Designing an antibody Fv against HigA

The target was the HTH-type transcriptional regulator/antitoxin HigA from Arcicella.

Target sequence: MITIIINKIKRRLDTNYLTPVAMPPSDLLRNEIKERGLKQTDLAEKLGISQPFLNCLLKEKKKVSIELAIRLEEVLDIEAEQWVKLQRLFDKIETRNKTEQSLQNLNISS

Starting Fv, numbered sequentially along each chain: VH: QVQLQQSGPDVVRPGVSVKISCKGSGYTFTDYNLHWVKQSHAKSLEWIGVINPSNGNTKYNQKFKGKAAITVDKSSSTAYLELARLTSEDSAIYYCASEEEYNAMSYWGQGTSVTVSS VL: DIVLTQSPATLSVTPGDSVSLSCRASQTIELFLHWYQQKSHESPRLLIKYAFIRASGIPSRFSGSGSGTDFTLSINSVETEDFGMYFCQQYYSPPATFGAGTKLELK

A model of the two together, with the target as the first chain:
Amino acid sequence: MITIIINKIKRRLDTNYLTPVAMPPSDLLRNEIKERGLKQTDLAEKLGISQPFLNCLLKEKKKVSIELAIRLEEVLDIEAEQWVKLQRLFDKIETRNKTEQSLQNLNISS
Amino acid sequence: QVQLQQSGPDVVRPGVSVKISCKGSGYTFTDYNLHWVKQSHAKSLEWIGVINPSNGNTKYNQKFKGKAAITVDKSSSTAYLELARLTSEDSAIYYCASEEEYNAMSYWGQGTSVTVSS
Amino acid sequence: DIVLTQSPATLSVTPGDSVSLSCRASQTIELFLHWYQQKSHESPRLLIKYAFIRASGIPSRFSGSGSGTDFTLSINSVETEDFGMYFCQQYYSPPATFGAGTKLELK
């Protein structure tokens, strides 16, 4: 939790000049857990995954696969396609941000 | 809990400047970008620019370069919008808005009416 | 600049009706589309962020969908408190831009 919070703060500050901030699937998942008052152990059981694996998802150490997205749709009533799109967009924007920062550091702008 | 309190309405003559304030409370002011938005008589919304309150860095809509200047005073948790050389086209309601996450403007000030009249 | 085109300009409805509001972008903005509500004499209020995610405290009758260039805000069973202006907004690429708005009004 603490590491993820620090990463969110850093990304917000870093992107206000150059590129948009992408929402990781972990933030959507954390929001749904909070809003629904879920316990992580119960959610992991309903998803058919271990609690350590769920914790890895929340810490952005594991990505949302299409298989997991289908399970998330069944449990949280959020379409699998939206989970997949969110993961792909997050990965794309994070890669773009790193590339643009590298170019800025070399005084090369796009 | 989060509150953005803006300064009161201004009625001014053409050619002068106005400076609008936006005081943030209920959150860590320097953690979130702050935007300024113009709403003209036709109810259209125009983005003026954004400031990072921690370092003062800004980005402006090209349309407002030379017209608008955005600054902050970290010690008072207050952002400012200065509008120069006012004309009747600058008559509008001006909002500050805090960007919580993901480039969405989550919290808005109450707005400041600026009226430019001869 | 990325242009956002909202349609229709006005929707006249009776409470209990379900409606859909359209926002079309002049180029892809991926999921970077946000919806705001502005009631008479009030500041805008964030409704939907990231095309489909309800902001905190927003009733479940509001939902968003779309990606790329075509986006929809849906209101299931409109309530009297829902009348007002609805704006879409992007900040995929500077400058941030808004649509001209859709007015939701009592029939």

All structures and effects on binding here were computed from predicted models of the complex, and none was measured.

The first candidate changed VL leucine 31 to isoleucine and VL phenylalanine 32 to tyrosine, both in CDR-L1. The leucine had rested against target Leu86 and Leu89, the phenylalanine against Pro20, Val21, Leu89 and Ile93. Predicted affinity fell, and the starting Fv remained the working design. VL Tyr32 gained a hydrogen bond to the target's Val21 backbone but left Leu89, VL Ile31 left Leu86, and VL Tyr50 lost its bond to the Met23 backbone. The new polar contact probably did not repay these losses.

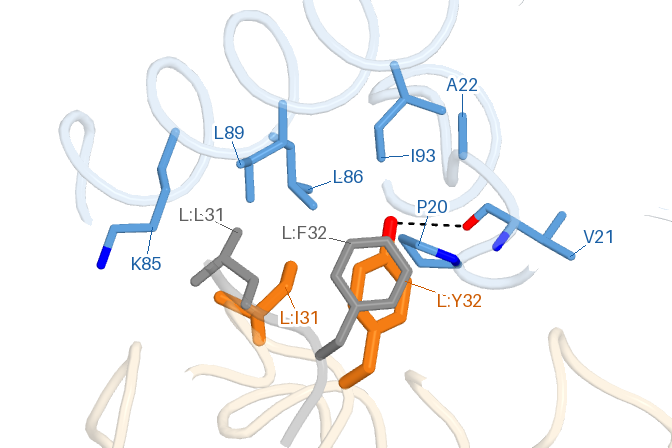
VL leucine 31 to isoleucine and phenylalanine 32 to tyrosine near target Pro20, Val21 and Leu89, with old side chains gray, new ones orange and target residues blue. Dashes in these pictures mark polar contacts in a single prediction; the text counts only contacts that most of the models share.

Next came VH asparagine 33 to leucine and VH serine 54 to leucine. The asparagine had no lasting contact, and the serine grazed target Leu13. The pair was predicted to be neutral and was not kept. VH Leu33 settled against target Leu13 and Tyr17 while VH Leu54 stayed marginal, so added hydrophobic contact here brought no evident gain.

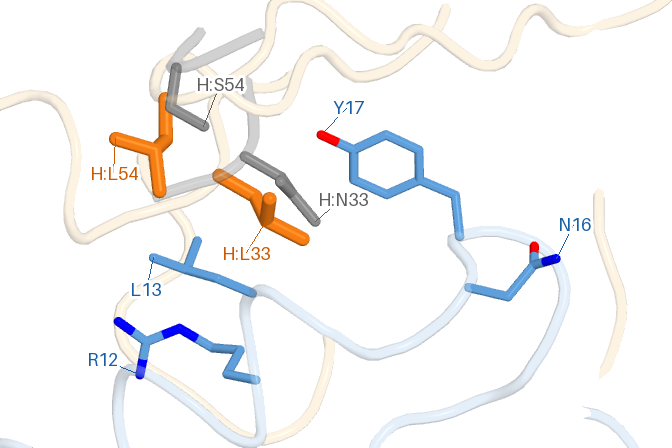
VH asparagine 33 to leucine and serine 54 to leucine, with target Leu13 and Tyr17.

VH tyrosine 32 to glutamine and VH asparagine 57 to aspartate replaced residues with no consistent hold on the target. Predicted affinity rose, and this became the working design. The new side chains only brushed the target, but the Fv shifted: VH Asn33 met Leu13 and hydrogen-bonded to its backbone, and VH Val50 reached Thr15. VH Glu101 lost its salt bridge to target Lys8. Any benefit was probably indirect, through the new seating.

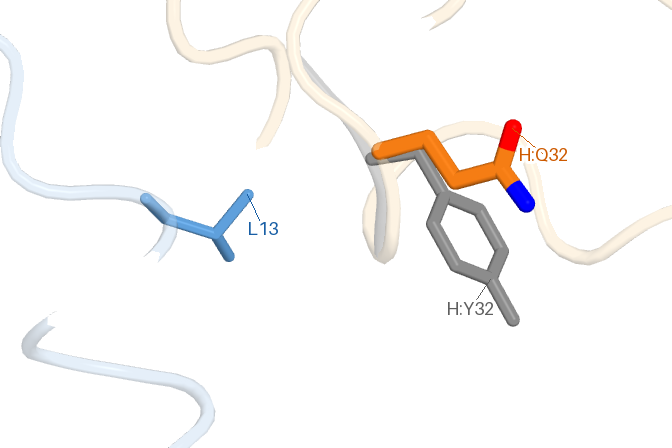
VH tyrosine 32 to glutamine beside target Leu13, with the old binder overlaid on the new pose.

The following candidate combined VH aspartate 57 to glutamate with VL phenylalanine 52 to leucine. The aspartate had skimmed target Thr15, and the CDR-L2 phenylalanine had lain against Leu28 and Gln82. This was predicted to weaken binding and was set aside. VL Leu52 retained only Gln82, and VH slid from target Leu13 and Thr15 toward Leu18. A leucine may be too small to span the ring's site, though the shift clouds that reading.

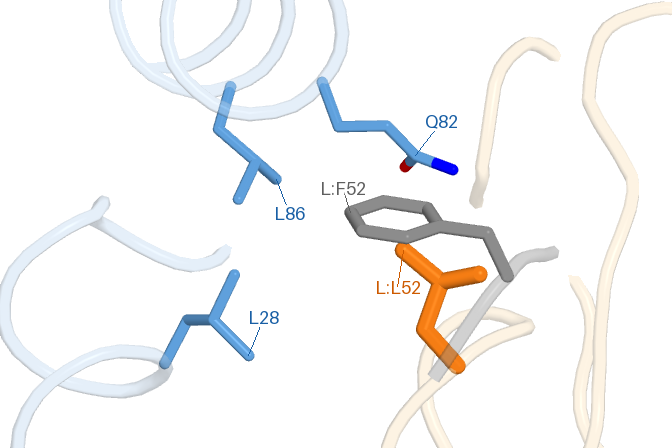
VL phenylalanine 52 to leucine, with target Leu28 and Gln82.

VH valine 50 to asparagine was then tried with VL leucine 31 to isoleucine, tyrosine 50 to phenylalanine and serine 56 to threonine. On the target, the valine had touched Thr15, the leucine Leu86 and Leu89, and the serine had hydrogen-bonded to Glu35. The tyrosine had covered Met23, Leu86 and Leu89 and bonded to the Met23 backbone. Predicted affinity was far lower, and the set was dropped. The Fv could not be placed reliably, so removal of the tyrosine hydroxyl is only one suspect.

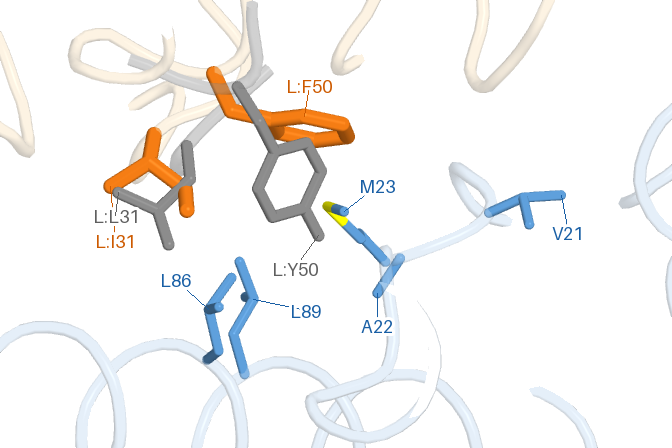
VL tyrosine 50 to phenylalanine and leucine 31 to isoleucine, with target Met23, Leu86 and Leu89.

Another candidate made VL leucine 31 to arginine and VL tyrosine 50 to arginine, alongside VH threonine 58 to phenylalanine and VH glutamate 100 to alanine. The VL residues had shared target Leu86 and Leu89, while the VH residues lay at the fringe, by Thr15 and Arg12. The combination was predicted to be strongly deleterious and was discarded. No dependable binding mode emerged. Burying positive charges on a hydrophobic patch beside target Lys85 would plausibly be costly.

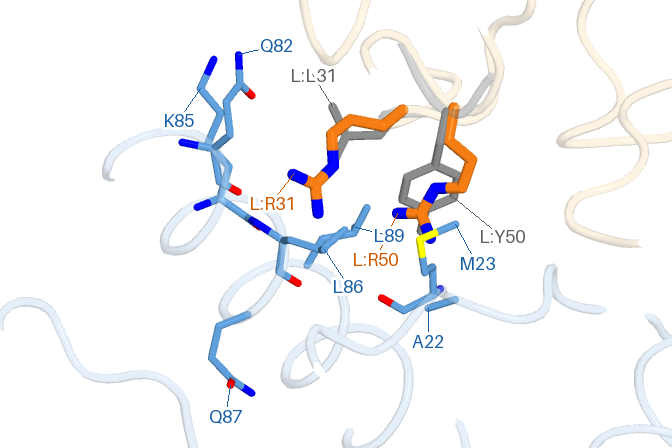
VL tyrosine 50 to arginine and leucine 31 to arginine, overlaid on the earlier pose by target Met23, Leu86 and Leu89.

VH asparagine 52 to serine and glutamate 99 to asparagine were joined with VL phenylalanine 52 to glycine and tyrosine 92 to tryptophan. The VH residues had made glancing contacts, the phenylalanine had bridged target Leu28 and Gln82, and the tyrosine had leaned on Pro20. Predicted affinity fell, leaving the working design unchanged. In a shifted pose, VL Gly52 lost target Leu28 and VL Trp92 scarcely reached Pro20, suggesting that reduced aromatic packing contributed.

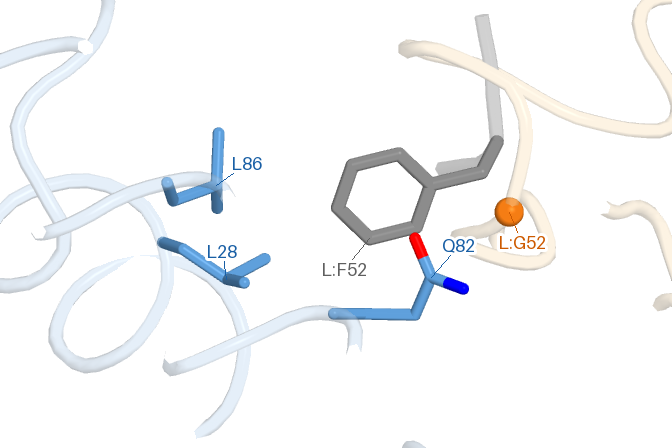
VL phenylalanine 52 to glycine, with target Leu28 and Gln82.

The next pair was VL phenylalanine 32 to alanine and VL alanine 55 to glutamate. The phenylalanine now contacted target Pro20, Ala22, Leu89 and Ile93, while position 55 had no regular partner. The mutations were predicted to stabilize the complex, and both were carried forward. VL Ala32 only grazed target Leu89, and VL Glu55 stayed free. The Fv moved, bringing VH Val50 and Lys59 onto target Leu18 and bonding VH Asn33 to the Tyr17 backbone. Removing the ring may have allowed a better overall fit, although the two mutations were never separated.

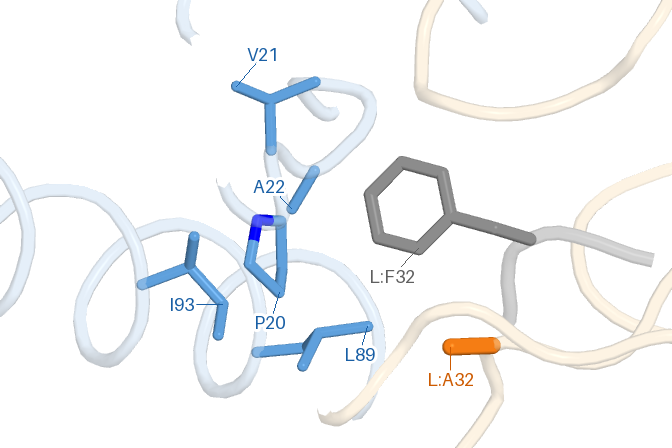
VL phenylalanine 32 to alanine, with target Pro20, Ala22, Leu89 and Ile93.

VL glutamate 30 to threonine came with VL phenylalanine 52 to aspartate. The glutamate had touched target Leu89 and formed a salt bridge with Lys92, and the phenylalanine still spanned Leu28 and Gln82. Predicted affinity fell sharply, and neither was retained. The modelled pose was too uncertain to read, but giving up a charge pair while putting a carboxylate beside a leucine is a likely cause.

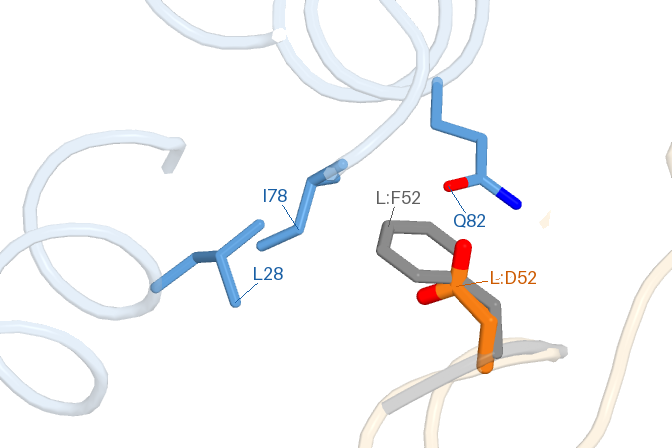
VL phenylalanine 52 to aspartate, overlaid on the earlier pose by target Leu28 and Gln82.

VL phenylalanine 52 to asparagine was then paired with VL tyrosine 91 to glutamine. The phenylalanine held its usual site, and the CDR-L3 tyrosine had lain on target Pro20 and hydrogen-bonded to the Leu18 backbone. The pair was predicted to weaken binding greatly and was rejected. No trustworthy pose remained. Amides can make hydrogen bonds, but probably could not replace the broad nonpolar faces of these rings.

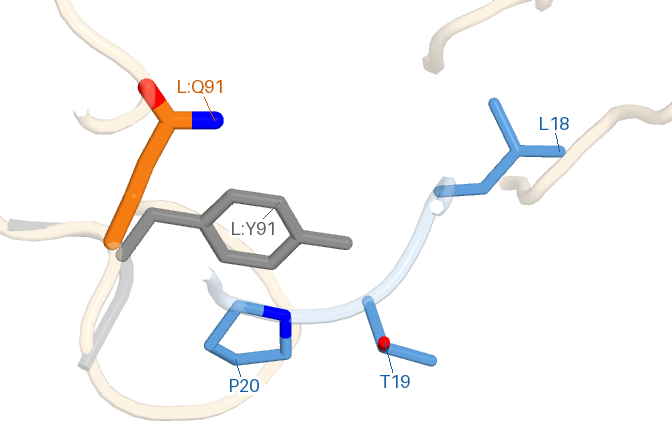
VL tyrosine 91 to glutamine, overlaid on the earlier pose by target Leu18 and Pro20.

A further candidate carried VH glutamate 100 to tyrosine and asparagine 103 to serine, with VL tyrosine 91 to phenylalanine and tyrosine 92 to alanine. The glutamate had been free, the asparagine had touched target Pro20 and bonded to the Val21 backbone, and VL Tyr91 had engaged Leu18 and Pro20. VL Tyr92 had covered target Leu89 and Ile93 and bonded to Lys92. Predicted affinity was lower, so the working design stood. As the pose shifted, VH Ser103 kept its backbone bond, but VL Phe91 lost its own and VL Ala92 gave up the tyrosine's contacts. These CDR-L3 losses offer a plausible explanation.

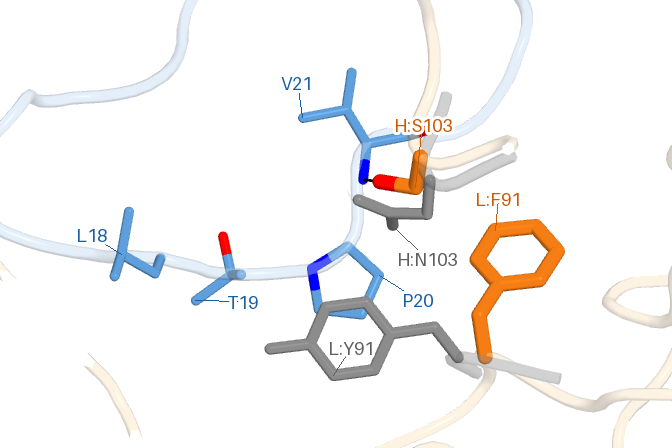
VH asparagine 103 to serine and VL tyrosine 91 to phenylalanine, with target Leu18, Pro20 and Val21.

VH glutamate 99 to proline accompanied VL tyrosine 50 to proline. The glutamate had brushed target Val21, whereas the tyrosine had bonded to that residue's backbone and nestled among Ala22, Met23, Leu86 and Leu89. This was predicted to destabilize the complex severely and went no further. The Fv had no well-defined placement. Proline supplies neither an aromatic ring nor a hydroxyl, and may also have distorted the loops.

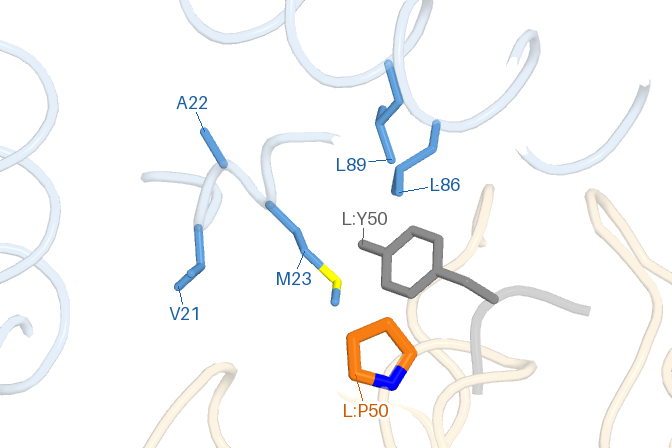
VL tyrosine 50 to proline, with target Val21, Met23, Leu86 and Leu89.

VH aspartate 31 to glycine was combined with VL tyrosine 50 to phenylalanine, phenylalanine 52 to tryptophan and tyrosine 92 to histidine. The aspartate had touched target Leu13, and the three rings held the sites just described. Predicted affinity declined, and the candidate was passed over. VL Trp52 added target Ile78, but VL Phe50 lost the backbone bond along with Leu86 and Leu89, and VL His92 left Leu89, Lys92 and Ile93. The weakened hold on that target helix probably outweighed any gain.

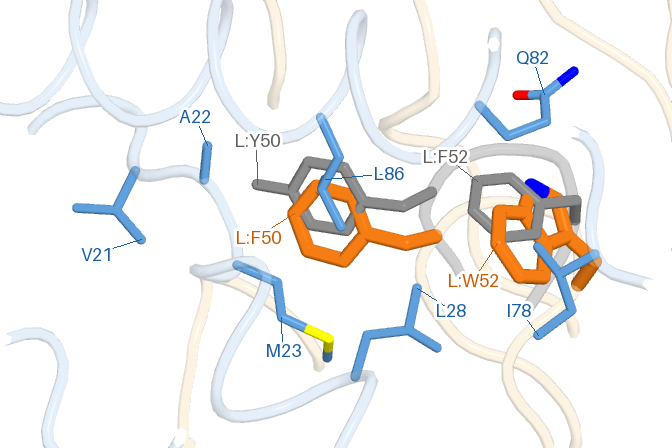
VL tyrosine 50 to phenylalanine and phenylalanine 52 to tryptophan, with target Met23, Leu28 and Ile78.

Then came VL leucine 31 to glutamine and, in the framework, VL lysine 49 to tyrosine. The leucine had sat against target Lys85 and Leu86, and the lysine had just reached Met23. Predicted affinity was much lower, and both were abandoned. With no reliable pose the cause is uncertain, but a polar amide may suit the nonpolar site poorly, and the added ring may have crowded CDR-L2.

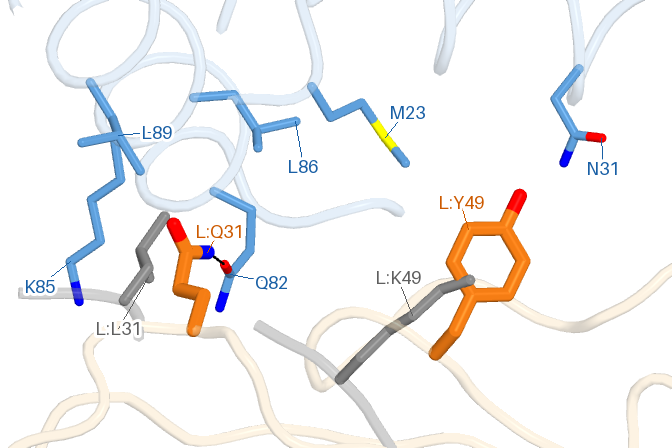
VL leucine 31 to glutamine and lysine 49 to tyrosine, with target Met23, Lys85 and Leu86.

VH asparagine 55 to serine and alanine 104 to glycine were made with VL serine 93 to threonine and proline 94 to isoleucine. Neither VH residue had engaged the target, while the serine had skimmed its Pro20 and the proline had rested on it. The set was predicted to be beneficial and entered the working design. VL Ile94 kept target Pro20, VL Thr93 edged toward Arg96, and VH Asn52 gained Leu18, although VH Asn103 let go of Pro20 and Val21. These contacts do not clearly explain the gain or single out a mutation.

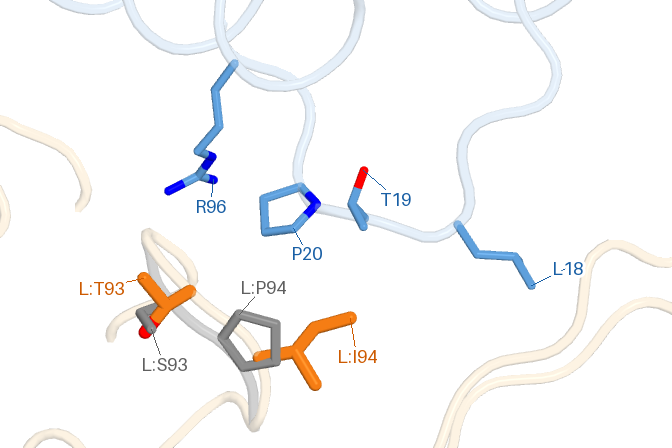
VL proline 94 to isoleucine and serine 93 to threonine, with target Pro20 and Arg96.

VL tyrosine 50 to tryptophan was tested with VL phenylalanine 52 to asparagine. The tyrosine now bonded to the backbones of target Val21 and Met23 within its hydrophobic site, and the phenylalanine still touched Leu28 and Gln82. Predicted affinity fell steeply, and the pair was not adopted. VL Trp50 lost the backbone bonds and target Leu86, VL Asn52 bonded to Gln82 but left Leu28, and VL Ser67 released Lys85. A bigger ring and a new hydrogen bond apparently could not replace the original fit.

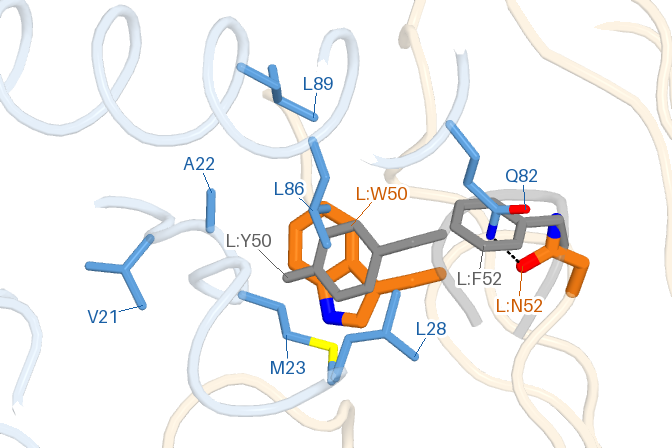
VL tyrosine 50 to tryptophan and phenylalanine 52 to asparagine, with target Val21, Met23, Leu28 and Gln82.

VH serine 54 to glycine and VL isoleucine 29 to valine altered residues without persistent target contacts. Predicted affinity was essentially unchanged, and the working design was retained. Neither replacement engaged the target, which probably explains the indifference.

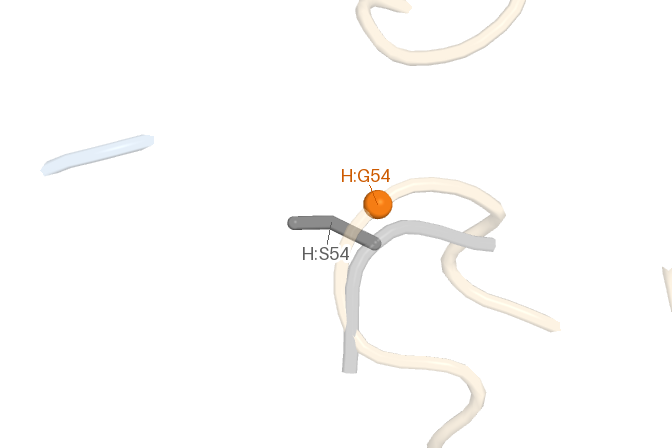
VH serine 54 to glycine, with no target residue near enough to draw.

VH glutamate 99 to valine was paired with the same VL isoleucine 29 to valine. The glutamate had by now formed a salt bridge with target Arg12, and the isoleucine had no partner. The pair was predicted to be neutral and was not taken up. Neither valine held the target, so this salt bridge apparently contributed little.

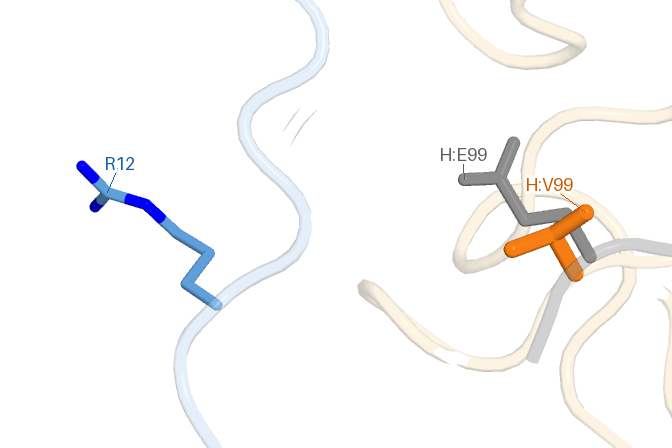
VH glutamate 99 to valine, with target Arg12.

The best design overall carried VH Gln32, Ser55, Asp57 and Gly104 with VL Ala32, Glu55, Thr93 and Ile94. Its predicted affinity was far higher than at the start, and its interface was modelled with confidence.

Final sequence: VH: QVQLQQSGPDVVRPGVSVKISCKGSGYTFTDQNLHWVKQSHAKSLEWIGVINPSSGDTKYNQKFKGKAAITVDKSSSTAYLELARLTSEDSAIYYCASEEEYNGMSYWGQGTSVTVSS VL: DIVLTQSPATLSVTPGDSVSLSCRASQTIELALHWYQQKSHESPRLLIKYAFIRESGIPSRFSGSGSGTDFTLSINSVETEDFGMYFCQQYYTIPATFGAGTKLELK

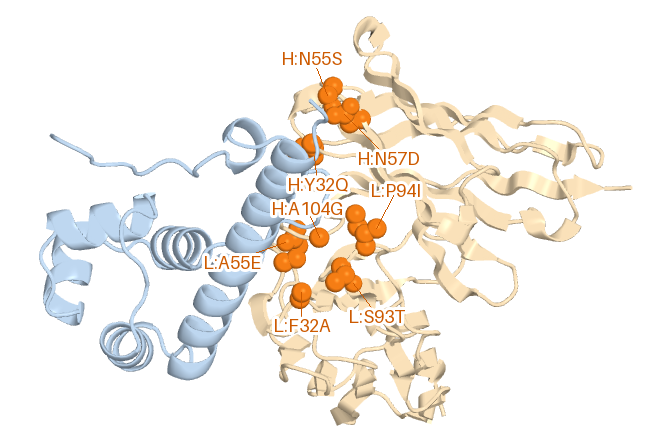
The final complex, with the target pale blue, the binder pale orange and side chains that differ from the start as orange spheres.

The predictions favor a binder that covers the hydrophobic surface between the target's Leu18 to Met23 loop and its Gln82 to Ile93 helix. VL position 50 is best served by tyrosine, with its ring on target Met23, Leu86 and Leu89 and hydrogen bonds to the loop backbone. In VL they also favor phenylalanine at 52 against target Leu28, leucine at 31 against Leu86, and tyrosines at 91 and 92 against Pro20 and the helix. Alanine at VL 32 and isoleucine at VL 94 belonged to favored combinations.

Around this core, the final model pairs VL Glu30 with target Lys92 and VH Glu101 with Lys8, sets VH Tyr102 along Val21 to Asp27, and gathers VH Val50, Asn52 and Lys59 around Leu18. The predictions disfavor charged, small or amide side chains in place of the core rings and leucine, and stripping the hydroxyl from VL Tyr50 or Tyr91. Because mutations came in groups, these preferences are inferences, but every predicted gain left that core intact and changed the residues around it.